The binder covers a mostly helical patch on a rice (Oryza) protein containing an SKP1 component dimerisation domain. Nonpolar side chains and small alanines fill the middle of this patch, glutamines line one edge, and an arginine stands near each end. The binder, a 71-residue minibinder, lays two helices across it.

Target sequence: MAAAAEVPMVKLRGGDGVEFSVQARRLAELAPGFRWDLRAIESGDIYDIVQDYRMAVKRFKNATGVMLALRVQIVQAIFAARVQDLHTLGHLTRAAIGLDMKDLIDDCYKRMLEDHQMGPQEVQQFLQNVPGHL

Starting binder: MSRKEFAKYLRERFIDLANLVLDRYDSGGITEEQVKKIAKKLQRLFDRLERGEDLDEVEEEFDEIERIIES

Structure prediction before any mutation:
Amino acid sequence: MAAAAEVPMVKLRGGDGVEFSVQARRLAELAPGFRWDLRAIESGDIYDIVQDYRMAVKRFKNATGVMLALRVQIVQAIFAARVQDLHTLGHLTRAAIGLDMKDLIDDCYKRMLEDHQMGPQEVQQFLQNVPGHL
Amino acid sequence: MSRKEFAKYLRERFIDLANLVLDRYDSGGITEEQVKKIAKKLQRLFDRLERGEDLDEVEEEFDEIERIIES
């Protein structure tokens, strides 16, 4: 017997102390084979950014041409719409590190260097201190 | 709604619409040729959006794409 429209949900508590609900299947897809570091996910907003990024990368893993260009633009739009300050970028980077999302770490690092004019040493110091920020 | 707020709204629309197109492609609801055609249009619209040009037209075109893929 199939449950036609029901999607199992899980409640998470982000690093900000606020609960949010996510689809159990999407959460399981995010952490393939390793224990999730849920403390690295600050909020539901960060979780949503992570999932949208992951889906874009995964769906177009071997994409070329027009499809690859669309993936690039989805990533651009995510950052342009949702990652507008260094605080958000820092929390996204922490989530990426905790989830071992190497491509997202690289994209976040690039934006710290280019959009926020940080030097490499500044970036390393910033990333070491993200969990202790106010 | 200010122009900055409208542009942010349209970026969110773009993300949602691009994901919807991908969902329809993954489910077999549209063909690879259809998704490539829509993706080219989305690319041009996103470039226009990021230049801040013709935002009302961008919204109308997003609405049209959404109608096509939801029909």
């Amino acid at each position: 017997m199939a449950a036609a429209a029901e999607v199992p949900m899980v409640k998470l508590r982000g690093g900000d102390g606020v609960e949010f609900s996510v689809q159990a299947r999407r959460l399981a897809e995010l952490a393939p084979g390793f224990r999730w570091d849920l403390r690295a996910i600050e909020s539901g907003d960060i979780y949503d950014i992570v999932q949208d990024y992951r889906m874009a990368v995964k769906r177009f893993k071997n994409a070329t041409g027009v499809m690859l260009a669309l993936r690039v633009q989805i990533v651009q739009a995510i950052f342009a719409a949702r990652v507008q300050d260094l605080h958000t970028l820092g929390h996204l980077t922490r989530a990426a590190i905790g989830l071992d999302m190497k491509d997202l770490i690289d994209d976040c690092y690039k934006r710290m260097l280019e959009d926020h004019q940080m030097g490499p040493q500044e970036v390393q110091q910033f990333l070491q201190n993200v969990p202790g920020h106010l | 709604m200010s122009r900055k707020e409208f542009a942010k709204y349209l970026r969110e629309r773009f993300i949602d619409l691009a994901n919807l197109v991908l969902d329809r492609y993954d489910s077999g609801g549209i063909t690879e040729e259809q998704v490539k055609k829509i993706a080219k249009k989305l690319q041009r619209l996103f470039d226009r959006l990021e230049r801040g040009e013709d935002l009302d037209e961008v919204e109308e075109e997003f609405d049209e794409i959404e109608r096509i893929i939801e029909s």

Structures and outcomes alike are computed, with no assay behind them. Each mutant is built on and compared with the reference, the best design up to that point.

## Mutant 1: A39M

Ala39, on the binder's second helix, rests against target Leu70. With A39M, affinity will probably decrease. Methionine reaches both Met67 and Leu70 of the target, but binder Lys40 and Gln43 lose their contacts with target Val66. The longer side chain may hold the helices apart. The starting design remains the reference.

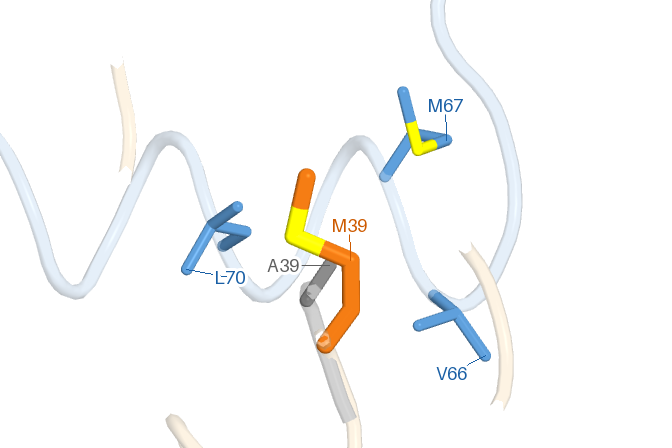
A39M near Val66, Met67 and Leu70, with the old side chain in gray, the new one in orange and target residues in blue. Throughout, dashed lines are the polar contacts of just the one model drawn; the text counts only contacts that most of the models share.

## Mutant 2: K8R

Lys8, on the first helix, only grazes target Ala81 and Gln84. Introduced into this binder, K8R is a predicted improvement. Arginine lies against both residues and hydrogen-bonds to Gln84 and the Ala81 backbone, probably helped by its broad guanidinium group. Elsewhere, binder Asn19 gains a hydrogen bond to target Arg59. K8R is carried forward.

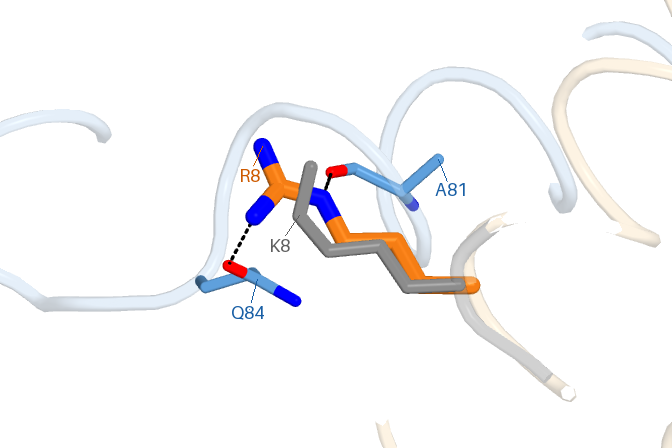
K8R beside target Ala81 and Gln84.

## Mutant 3: R11N

Arg11, on the first helix, lies over target Ala80 and Ala81. The R11N variant shows better predicted binding. Asparagine keeps Ala81 and exchanges Ala80 for Ala77, nearer the middle of the patch. A neutral side chain may suit these alanines better than a charged one. The reference now carries K8R+R11N.

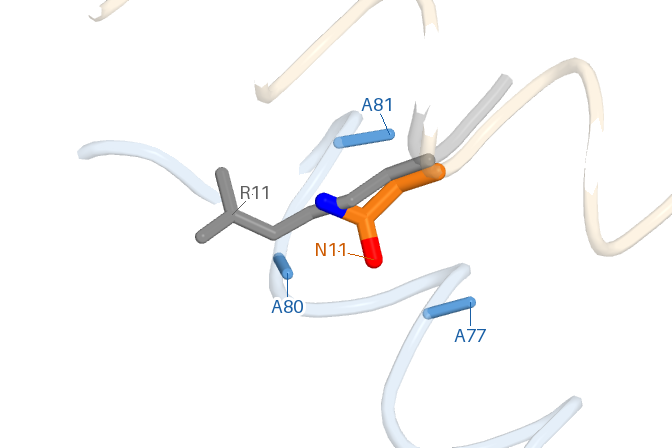
R11N with target Ala77, Ala80 and Ala81.

## Mutant 4: N19A

Asn19, on the first helix, hydrogen-bonds to target Arg59. When N19A is tried, modelled binding drops sharply. Alanine cannot accept that bond and hardly reaches the arginine. The binder also repositions, and its Phe46 leaves target Gln73 and Gln76, suggesting that the bond helps set the whole arrangement. Asn19 stays.

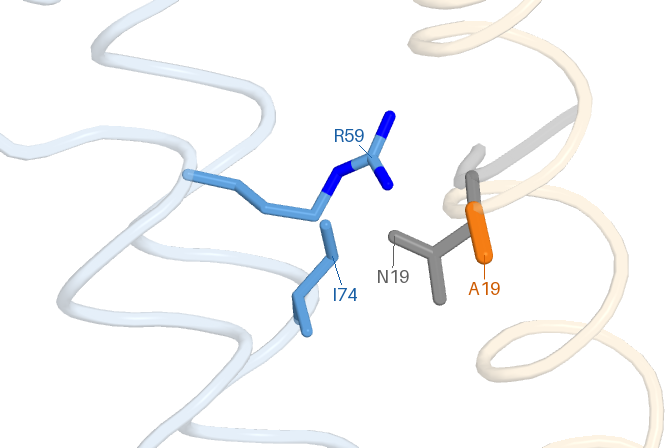
N19A with target Arg59 and Ile74.

## Mutant 5: L22H

Leu22, on the first helix, nestles against target Arg59, Phe60 and Met67. In the event of L22H, affinity will probably decrease. Histidine keeps these neighbours and adds a hydrogen bond to the Arg59 backbone, but the binder moves, and its Arg8 approaches the like charge of target Arg82. The polar ring is probably a poorer match for this greasy site. The edit is dropped.

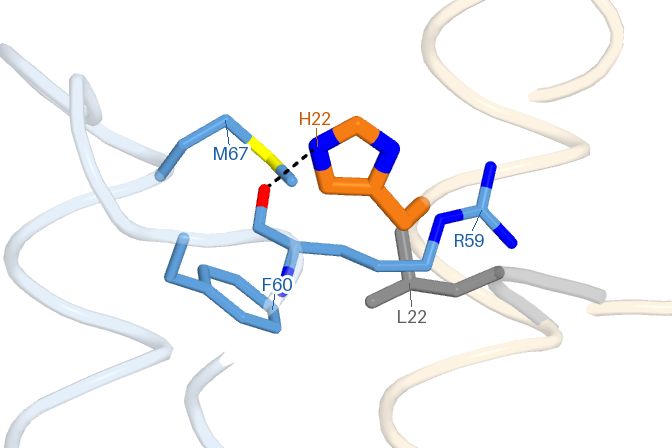
L22H among target Arg59, Phe60 and Met67.

## Mutant 6: D23E

Asp23, on the first helix, forms a salt bridge with target Arg59. D23E is predicted to be a major setback for binding. Glutamate has the same charge, yet the bridge disappears, and binder Gln43 and Phe46 lose their packing against target Gln73. The extra methylene seems to put the carboxylate out of register. Asp23 is retained.

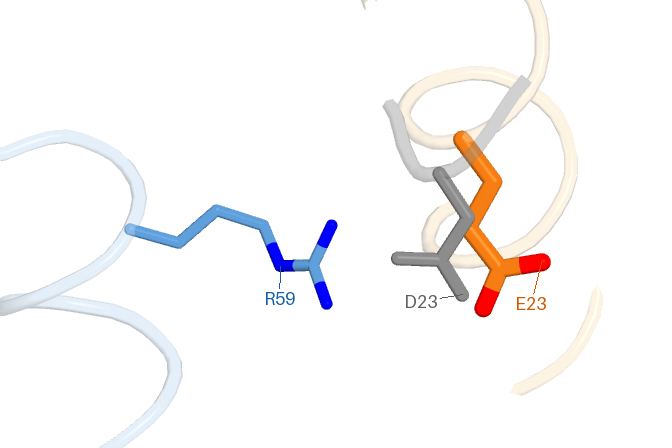
D23E beside target Arg59.

## Mutant 7: R8Y

Binder Arg8 lies against target Ala81 and Gln84. The R8Y variant shows poorer computed binding. Tyrosine keeps only the Gln84 contact, perhaps because a rigid ring cannot follow the end of the target helix as arginine does. The reference keeps Arg8.

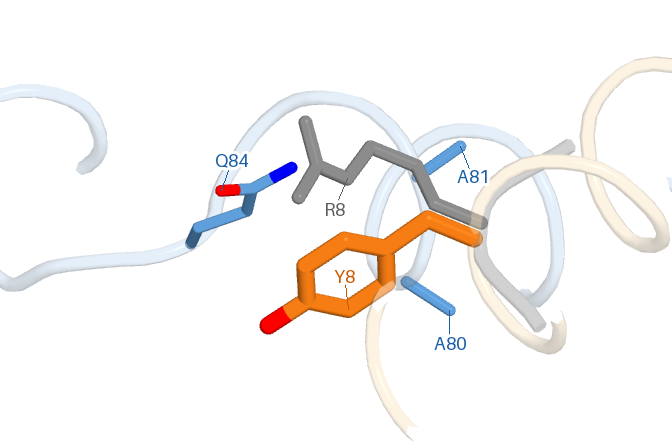
R8Y with target Ala80, Ala81 and Gln84.

## Mutant 8: A39S

In the current reference, binder Ala39 just brushes target Val66, Met67 and Leu70. On trying A39S, modelled binding holds about steady. Serine brushes the same residues, which suggests that small size matters more here than polarity. The edit is not adopted.

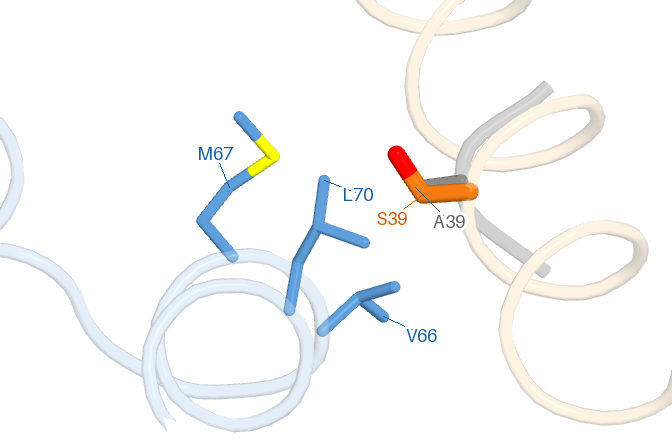
A39S facing target Val66, Met67 and Leu70.

## Mutant 9: F46V

Phe46, on the second helix, covers target Gln73, Gln76 and Ala77. With F46V, affinity will probably fall. Valine loses Gln73, and the binder settles in a different position, with its Arg8 off target Ala81 and close to Arg82. A short, branched side chain probably cannot span this stretch. Phe46 stays.

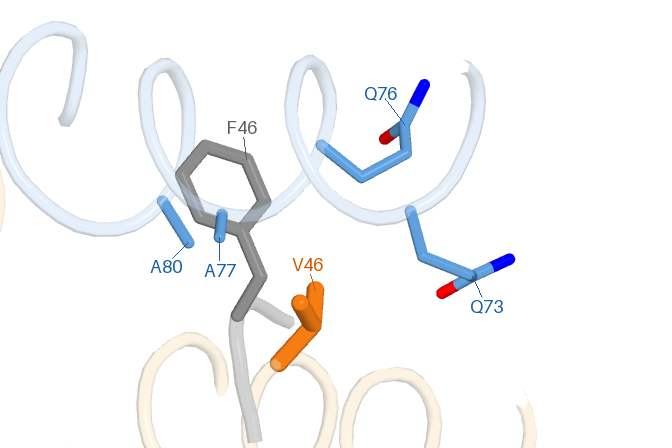
F46V with target Gln73, Gln76, Ala77 and Ala80, the old binder laid onto the new pose.

## Mutant 10: A39R

This mutant again replaces binder Ala39, which lightly contacts target Val66, Met67 and Leu70. A39R is a large predicted setback. Arginine presses against target Val66, Ala69 and Leu70, while binder Phe14 loses Leu70 and binder Phe46 loses Gln73. As with methionine, local contact appears to come at the expense of fit elsewhere, here with a charge brought into nonpolar surroundings. The edit is discarded.

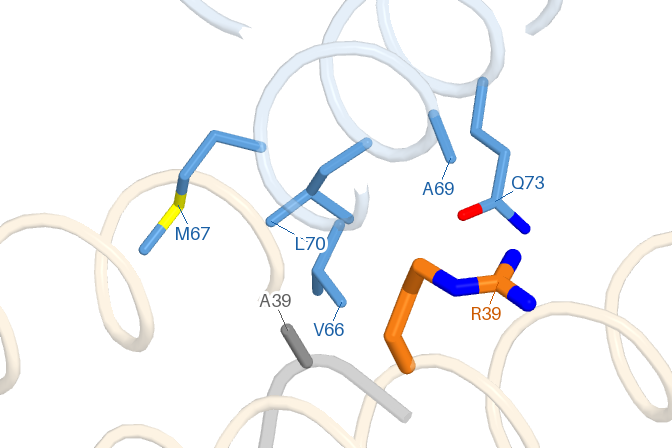
A39R among target Val66, Met67, Ala69, Leu70 and Gln73.

## Mutant 11: F46M

Binder Phe46 spans target Gln73, Gln76 and Ala77. The F46M variant shows essentially unchanged predicted binding. Methionine holds only Gln73, the contact that valine loses, so reaching this glutamine may matter more than being aromatic. The reference is unchanged.

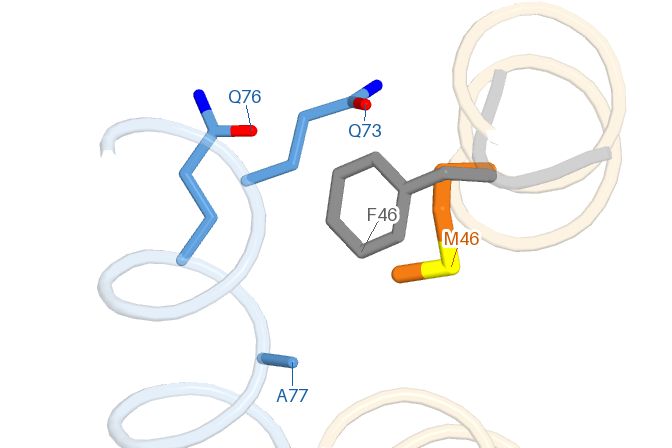
F46M with target Gln73, Gln76 and Ala77.

## Mutant 12: R8W+E12T+D23R+Q43Y

On the first helix, Arg8 meets target Ala81 and Gln84, Glu12 touches Ala81 and pairs with Arg82, and Asp23 pairs with Arg59. On the second, Gln43 contacts target Gln73 and hydrogen-bonds to the Val66 backbone. With R8W+E12T+D23R+Q43Y, modelled binding drops steeply, and the binder cannot be placed reliably. Removing the acids that face the target's arginines is a plausible cause, though no single edit can be blamed. None is kept.

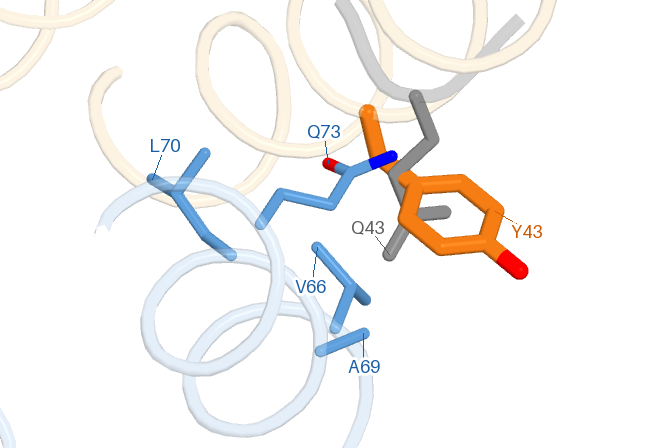
Q43Y with target Val66, Ala69, Leu70 and Gln73.

## Mutant 13: N19D

Binder Asn19 makes its hydrogen bond to target Arg59. In the event of N19D, affinity will probably decrease greatly. No dependable bound arrangement emerges, so contacts cannot explain the result. An acid might seem suited to arginine, but beside binder Asp23 it could crowd negative charge. Asn19 remains.

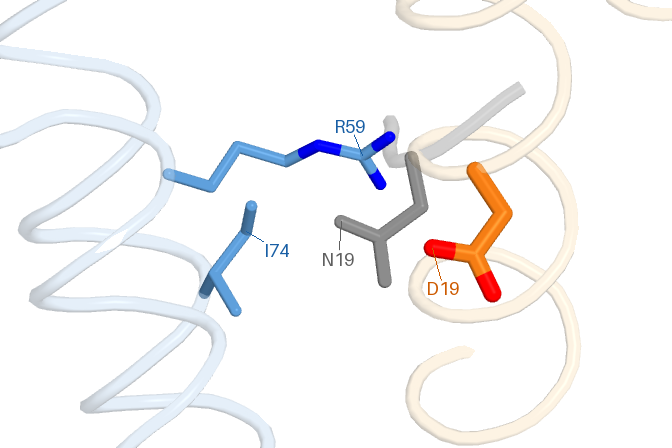
N19D with target Arg59 and Ile74, the variant laid onto the earlier design's pose.

## Mutant 14: N11Y+D16A+L22W+D47N

On the first helix, Asn11 touches target Ala77 and Ala81, Asp16 has no consistent partner, and Leu22 meets Arg59, Phe60 and Met67. Asp47, on the second, skims target Gln73. N11Y+D16A+L22W+D47N is a predicted improvement. Tyr11 extends over Ala80 as well, Trp22 keeps leucine's neighbours, Ala16 stays clear of the target and Asn47 still only skims it. The rings may bury more surface, but the gain belongs to the set, which enters the reference whole.

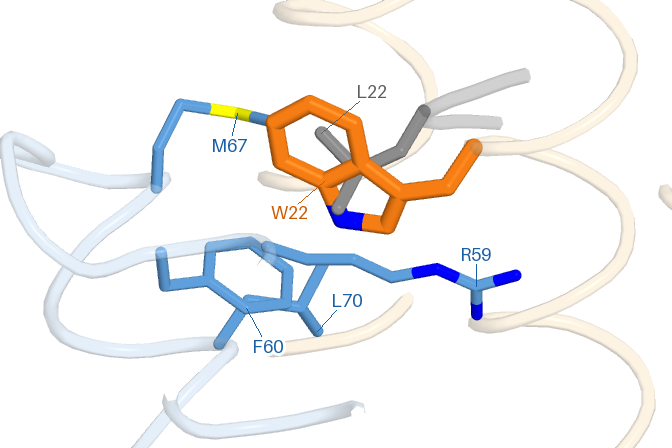
L22W among target Arg59, Phe60, Met67 and Leu70.

## Mutant 15: R51A

Arg51, on the second helix, makes no lasting contact with the target. The R51A variant shows about the same computed binding. Alanine makes none either, as fits a position outside the interface. The edit is not carried forward.

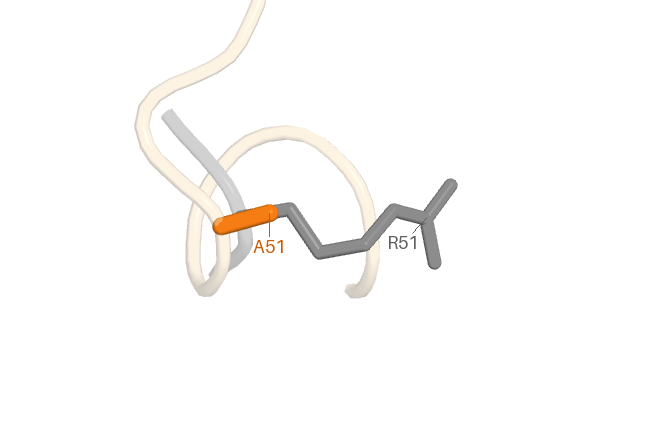
R51A, with no target residue close enough to be drawn.

## Mutant 16: F14G

Phe14, on the first helix, sits among target Leu70, Gln73, Ile74 and Ala77. When F14G is tried, predicted binding drops heavily. Glycine holds none of these contacts, and binder Gln43 loses its backbone hydrogen bond to Gln73. The edit probably hollows out the interface's core, and glycine may also loosen the helix. Phe14 stays.

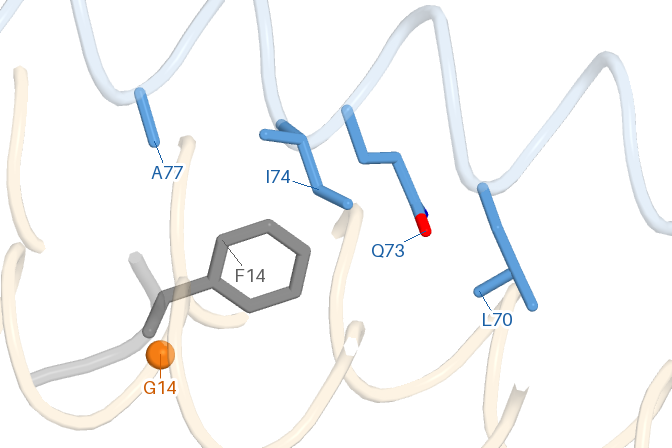
F14G with target Leu70, Gln73, Ile74 and Ala77.

## Mutant 17: K36Y

Lys36, on the second helix, has only a glancing contact with target Val66. With K36Y, affinity will probably stay put. Tyrosine rests more fully against Val66, but extra contact at this rim apparently adds little. The reference keeps Lys36.

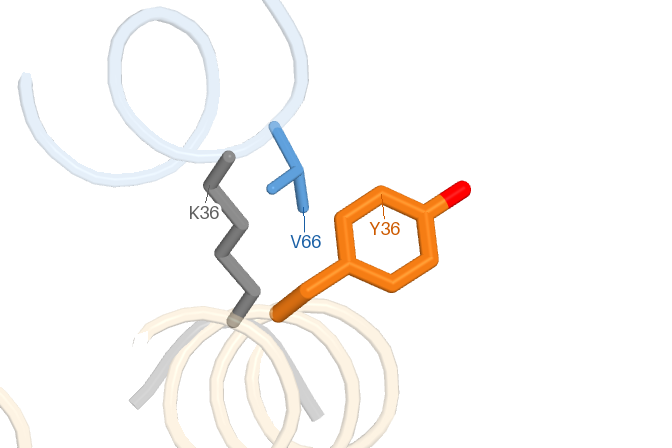
K36Y beside target Val66.

## Mutant 18: W22I+K40R+R44A+E50S

Binder Trp22 contacts target Arg59, Phe60 and Met67. On the second helix, Lys40 leans on target Val66, while Arg44 and Glu50 have no regular partners. W22I+K40R+R44A+E50S is predicted to be roughly neutral. Ile22 keeps tryptophan's neighbours, Arg40 eases away from Val66, and Ala44 and Ser50 remain off the target. Position 22 may accept various hydrophobic residues, although opposing effects could cancel. The set is not adopted.

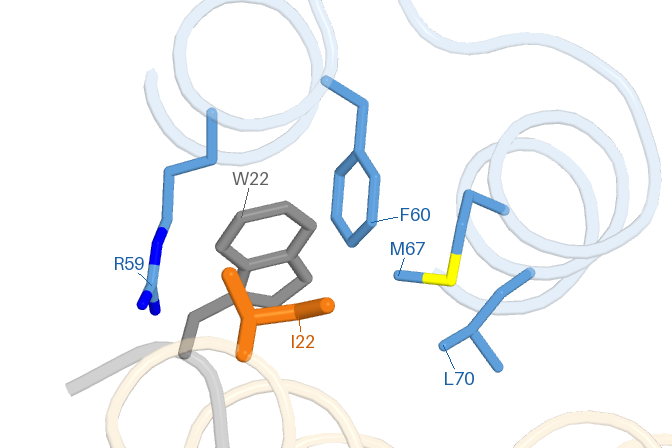
W22I among target Arg59, Phe60, Met67 and Leu70.

## Mutant 19: Q43S

Binder Gln43 lies against target Gln73 and hydrogen-bonds to it through its own backbone. The Q43S variant shows little change in predicted binding. Serine preserves the backbone bond and trades the packing for a side-chain hydrogen bond to Gln73, apparently an even exchange. The reference stands.

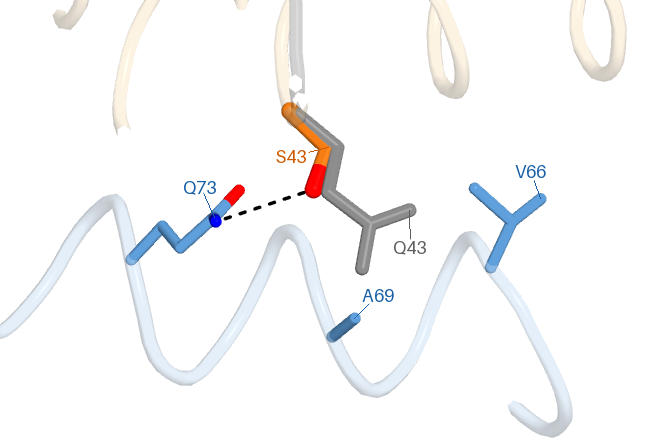
Q43S with target Val66, Ala69 and Gln73.

## What the predictions favor

The best design overall is mutant 14, which differs from the start by K8R+R11Y+D16A+L22W+D47N. Its predicted binding is far better than that of the starting design, and its interface is modelled with confidence.

Final binder: MSRKEFARYLYERFIALANLVWDRYDSGGITEEQVKKIAKKLQRLFNRLERGEDLDEVEEEFDEIERIIES

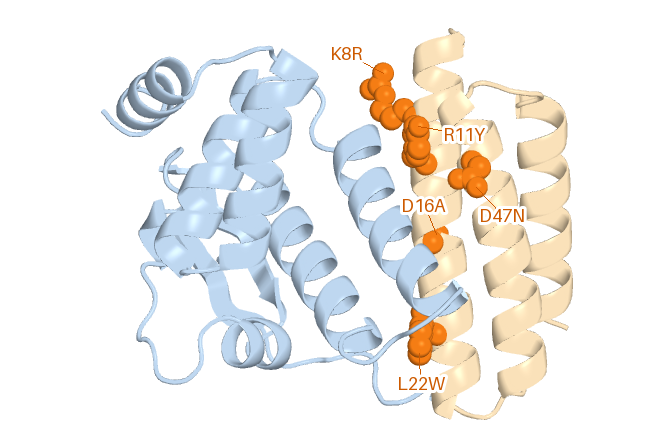
The whole final complex, with the target in pale blue, the binder in pale orange and side chains that differ from the start as orange spheres.

The predictions favor a hydrophobic centre with polar anchors at either end. Binder Phe14 covers target Leu70, Gln73, Ile74 and Ala77, flanked by Ile15 and Ala18, which were never varied. At one end, target Arg59 is best served by Asn19 and Asp23, with a hydrophobic residue at position 22 against target Phe60 and Met67. At the other, the favored binder has arginine at position 8 for target Ala81 and Gln84, a neutral residue at 11 over the alanines, and Glu12 paired with target Arg82. On the second helix, position 39 should be small, 43 can be glutamine or serine, and 46 needs the reach of phenylalanine or methionine toward target Gln73.

The predictions argue against emptying position 14, putting long side chains at 39, and using histidine at 22, tyrosine at 8 or valine at 46. They especially discourage altering the partners of target Arg59, where even the conservative edits N19D and D23E carry large predicted losses.